User: The target is dihydrofolate reductase from Phyllobacteriaceae: MKHTVVRVMCAIGQSGQLGLDGGLPWEGNRAPIYRADVARFFELTRGHVLLAGPKTIASVPDYARTDRELVVVRSSMDPEETLSRFAGRIVFIGGGPPVWDAYARFVSHWDITRLPYDGPADRWFNPNWLLGKT

The starting nanobody, numbered sequentially along its chain, is: EVQLVESGGGLVQPGGSLRLSCTASGMISSLNLMGWYRQAPGNQRELAATILGGGGTNYADSVKGRFTISRDKNTVYLQMNSLKPEDTAVYYCHLVLVPRGQPQVEYWGQGTQVTVSS

Co-folded model of the target and the binder:
Amino acid sequence: MKHTVVRVMCAIGQSGQLGLDGGLPWEGNRAPIYRADVARFFELTRGHVLLAGPKTIASVPDYARTDRELVVVRSSMDPEETLSRFAGRIVFIGGGPPVWDAYARFVSHWDITRLPYDGPADRWFNPNWLLGKT
Amino acid sequence: EVQLVESGGGLVQPGGSLRLSCTASGMISSLNLMGWYRQAPGNQRELAATILGGGGTNYADSVKGRFTISRDKNTVYLQMNSLKPEDTAVYYCHLVLVPRGQPQVEYWGQGTQVTVSS
């Protein structure tokens, strides 16, 4: 009777900016709004499953590694089979973009924060993810 | 309750142009995706173009370079140039609300006919 609840939390810039040089476009920006976004992410994902690519999981700070279940996914893993292992849980898909491409069709809720960032990026939010497509 | 009011369909010759518009009535304060789907006789409804509020666009391969989606707050436009008979379809306005911390909500327009015929 239980199924896996699949969610995404992410942040985008004013033009949909999502990444730059393998990290966040606003990486290193100490303004309170960016730091608050990170804090909200780890507060709301506490106690749940965080499923993401290897680089994203490696970037999880030490304080957030013991109060949630961290799961690394690779392109060889089947998304539906992988998600079935977490019945009765809430699974947050932590990106990056290739992981969201593979899991978007299973996501029931996108929690997206728009940040005031209006600078360069090399990854952008894909509107098709909201439609369960790639 | 949000209502979608569409306009701009009609009959046009091959190579011609049309501009569709759709206005979402009501108060919308959340992130939202607006777009256009189309359904030709005998086919399934397919995505033509989408635009995220303050963000990116996406187009079906069959319309890239000929169609341009744009928006001004709660009104979305589809500029359709170099129209072909294959573009003949009912075009539906689509709105997806993406409220922070809440489930998505979808709305559809009633559709507007676009006919490309000599």

Expert: All structures and binding changes here are computed predictions, unconfirmed by measurement.

User: What does V98E do in the binder's CDR3?

Expert: V98 rests against target L130. The replacement is predicted to diminish binding sharply. No reliable pose emerges, perhaps because burying a charge beside leucine is costly.

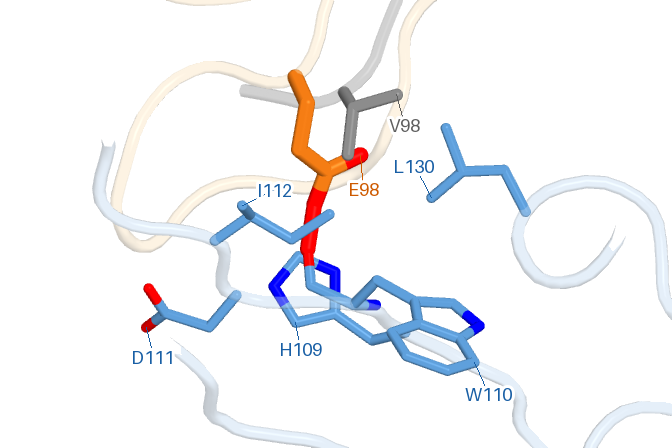
V98E near target H109, W110, D111, I112 and L130, with the old side chain gray, the new one orange and target residues blue. Throughout, dashed lines are the polar contacts of just the one model drawn; the description keeps to bonds found in a majority of the models.

User: What about G56S in CDR2?

Expert: G56 only grazes target P127. Serine is predicted to be tolerated. It packs against P127 and hydrogen-bonds to the target's S15 backbone, but without clear benefit, so the starting nanobody remains the running best.

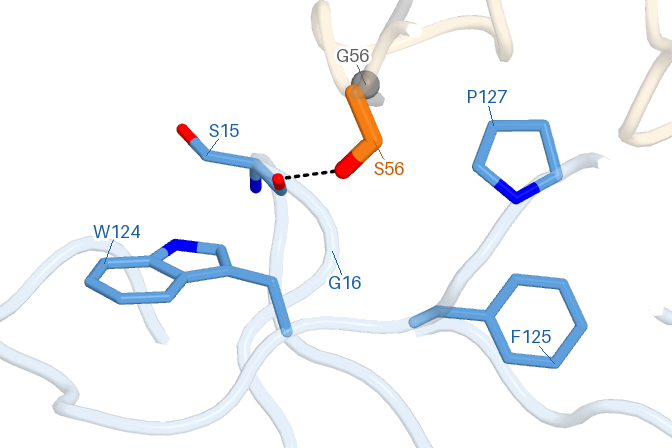
G56S with target S15, G16, W124, F125 and P127.

User: And V98I?

Expert: This again replaces the valine against target L130, and the modelled interface deteriorates severely. The binder cannot be placed with confidence. Isoleucine is also hydrophobic, so shape probably matters here too.

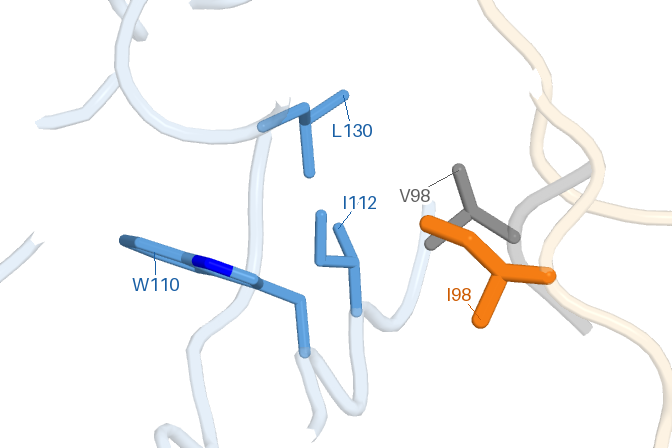
V98I laid onto the earlier design's pose, near target W110, I112 and L130.

User: How does V98L compare?

Expert: Against the running best, with valine on target L130, predicted binding is essentially unchanged. Leucine keeps that contact, and may fit where isoleucine does not because it branches farther from the backbone. Valine stays.

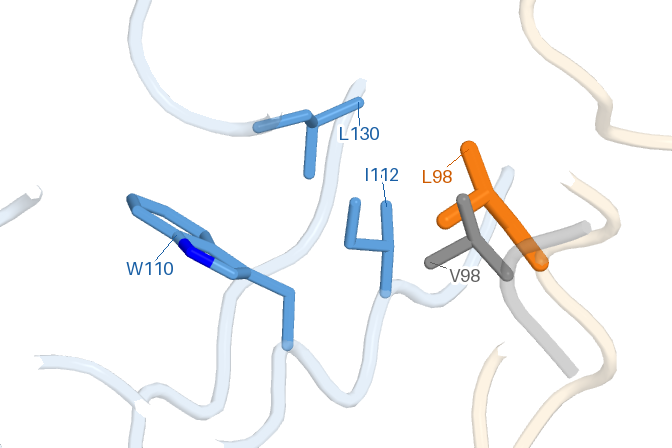
V98L beside target W110, I112 and L130.

User: What happens with Q104K in CDR3?

Expert: Q104 hydrogen-bonds to the backbone of target L130. Lysine is predicted to boost binding, making this design the running best. It keeps that bond, and its charged amine may suit the backbone carbonyl better. Elsewhere, the binder's G54 backbone gains a hydrogen bond to target R114 and binder R100 stops packing against target R40, so the cause may not be purely local.

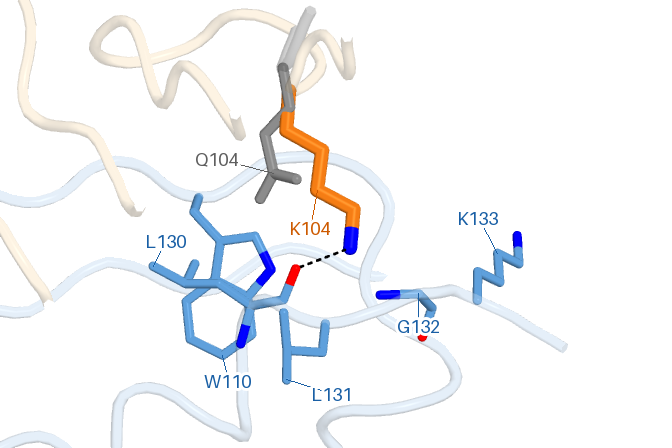
Q104K with target W110, L130, L131, G132 and K133.

User: With K104 in place, what does N58Y do in CDR2?

Expert: N58 lies against target N128. The modelled interface improves, and Y58 joins K104 in the running best. Tyrosine also meets N128, plausibly offering a broader surface with its ring. Binder K104 now packs against target W110 as well.

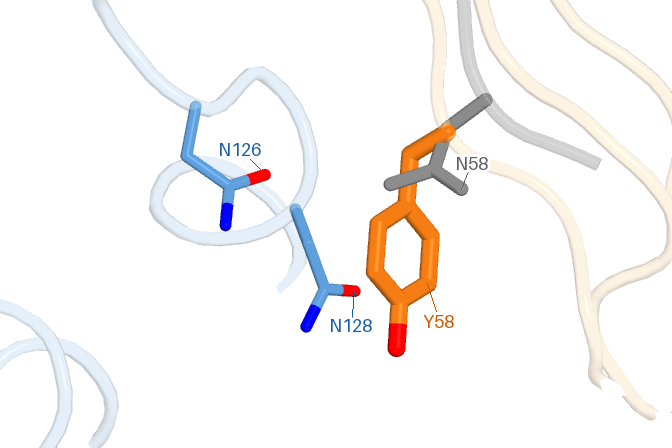
N58Y beside target N126 and N128.

User: What about L31I in CDR1?

Expert: L31 contacts target I112. Predicted binding holds level, so leucine stays. Isoleucine reaches target I12, I112 and R114, and the binder's S30 backbone gains a hydrogen bond to R114, among other new contacts. Extra contacts alone evidently do not guarantee a gain.

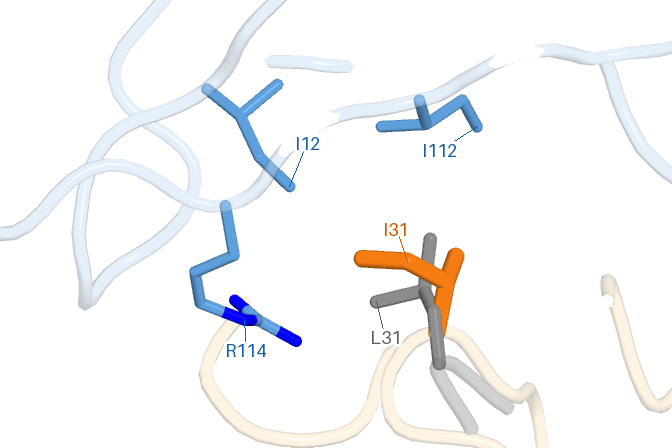
L31I with target I12, I112 and R114.

User: And V98F?

Expert: Exchanging the valine on target L130 for phenylalanine is predicted to be highly damaging. The ring still touches L130, but binder P103 and K104 lose their packing against target H109 and W110, respectively. Its bulk probably displaces the neighboring stretch of CDR3.

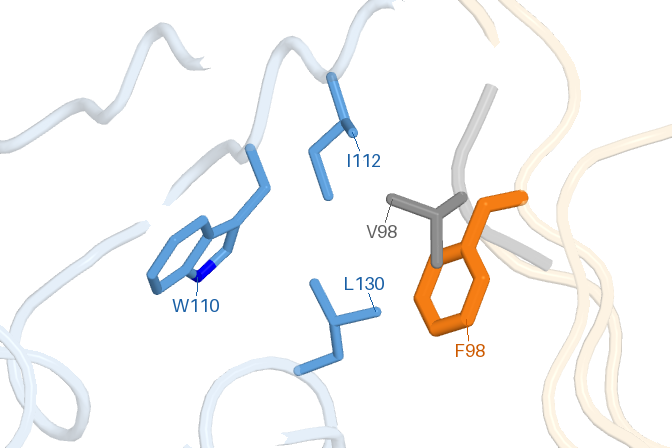
V98F near target W110, I112 and L130.

User: How does Q102L fare in that loop?

Expert: Q102 just brushes target H109 and W110. The replacement is predicted to be tolerated, but is not carried forward. Leucine makes equally scant contact, suggesting that neither side chain contributes much.

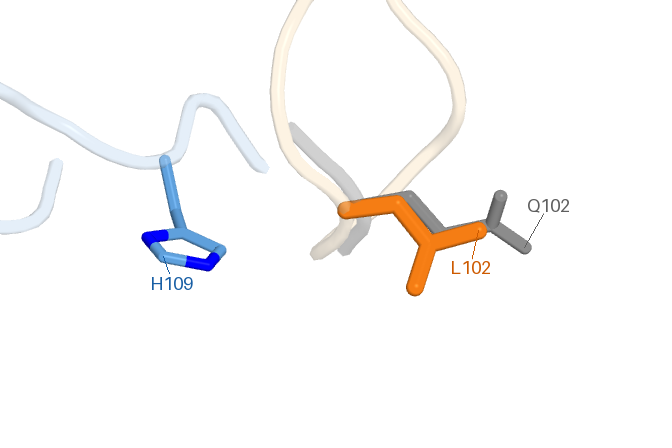
Q102L beside target H109.

User: What about V96Q, also in CDR3?

Expert: V96 has only marginal contact with target L130 and L131. The modelled interface deteriorates greatly. Glutamine hydrogen-bonds to the L130 backbone, while binder K104 loses both its own bond there and its packing against target W110. Binder G54 also loses its bond to target R114. Glutamine may be displacing lysine from a more valuable interaction.

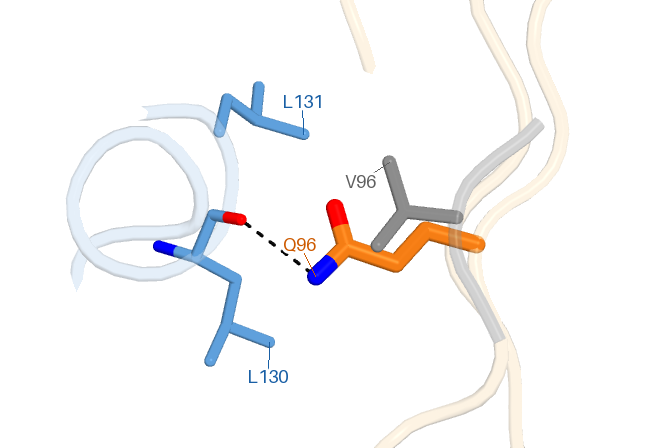
V96Q with target L130 and L131.

User: What does G55R do in CDR2?

Expert: G55 skims target S15 and G16. Arginine is predicted to diminish binding. It packs against target W124 and forms a backbone-to-backbone hydrogen bond with S15, but nearby packing shifts and binder G53 and G54 lose their backbone bonds to target R114. The loop may need glycine's flexibility to make those bonds.

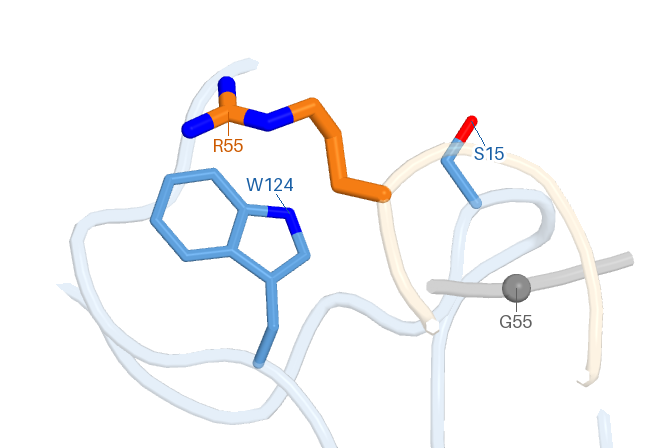
G55R near target S15 and W124, with the old binder laid onto the new pose.

User: And R100H in CDR3?

Expert: R100 forms a salt bridge with target D111 while sitting near the similarly charged target R40. The replacement is predicted to be damaging. Histidine packs against D111 and hydrogen-bonds to it and target T113, while binder K104 comes away from target W110. The salt bridge probably matters more than relief from the repulsion.

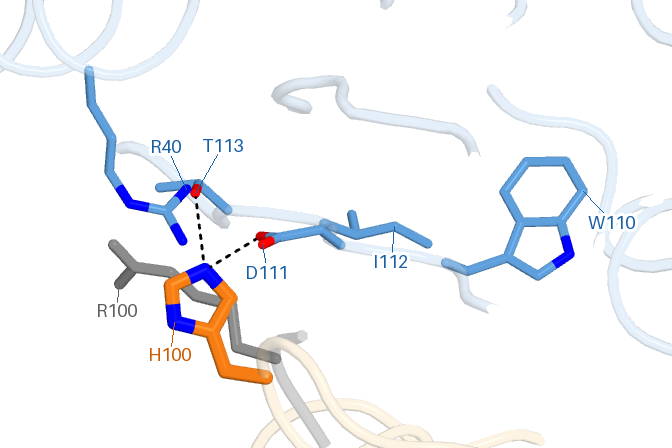
R100H among target R40, W110, D111, I112 and T113.

User: What happens with L33I in CDR1?

Expert: L33 nestles against target P127, L130 and L131. Predicted binding is about the same, and leucine is retained. Isoleucine touches the same residues, with some reshuffling of CDR2 contacts, so this hydrophobic patch seems to accept either shape.

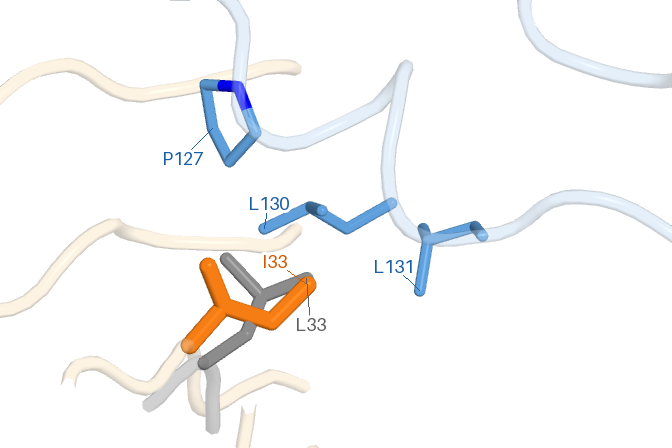
L33I with target P127, L130 and L131.

User: And L33D?

Expert: With aspartate replacing the leucine on target P127, L130 and L131, binding is predicted to diminish drastically. No dependable pose is found. A short, charged side chain would likely cover this patch poorly and resist leaving water.

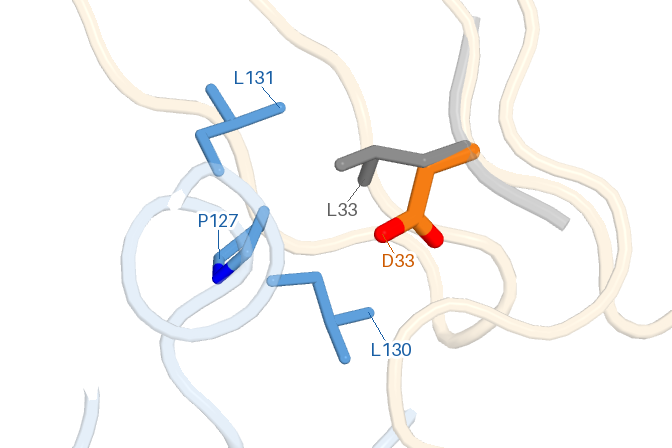
L33D laid onto the earlier design's pose, near target P127, L130 and L131.

User: What about G53D in CDR2?

Expert: The G53 backbone hydrogen-bonds to target R114. The modelled interface is neither clearly better nor worse, so glycine stays. Aspartate keeps that bond and adds a salt bridge to R114, but binder G54 loses its bond to the same arginine. Gain and loss may cancel.

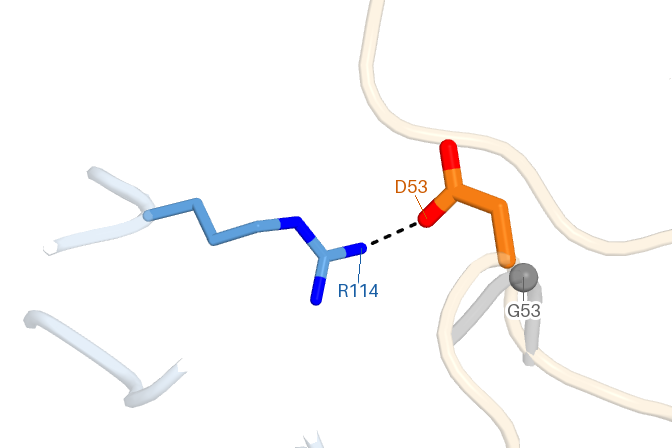
G53D beside target R114.

User: Which design is best overall?

Expert: The one carrying Q104K and N58Y, which has a confidently modelled interface and is predicted to bind far better than the start: EVQLVESGGGLVQPGGSLRLSCTASGMISSLNLMGWYRQAPGNQRELAATILGGGGTYYADSVKGRFTISRDKNTVYLQMNSLKPEDTAVYYCHLVLVPRGQPKVEYWGQGTQVTVSS

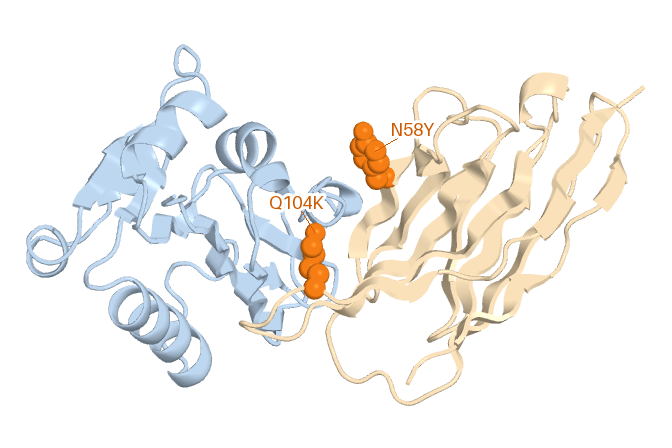
The whole final complex, target pale blue and binder pale orange, with the Q104K and N58Y side chains as orange spheres.

User: What does this target want from a binder?

Expert: The predictions favor hydrophobic cover for target P127, L130 and L131, supplied by binder L33, L47, L52 and V98 alongside T50, with binder L31 on target I112. Binder positions 31 and 33 accept leucine or isoleucine, whereas 98 accepts valine or leucine.

Around that core, they favor lysine at 104 for target W110 and the L130 backbone, tyrosine at 58 against target N128, and arginine at 100 to pair with target D111. They also favor a CDR2 backbone that reaches target R114, probably helped by glycine at 55.

They argue against negative charge at binder positions 33 and 98, isoleucine or phenylalanine at 98, and histidine at 100. Glutamine at 96 and arginine at 55 are disfavored too, apparently because their new contacts cost existing hydrogen bonds.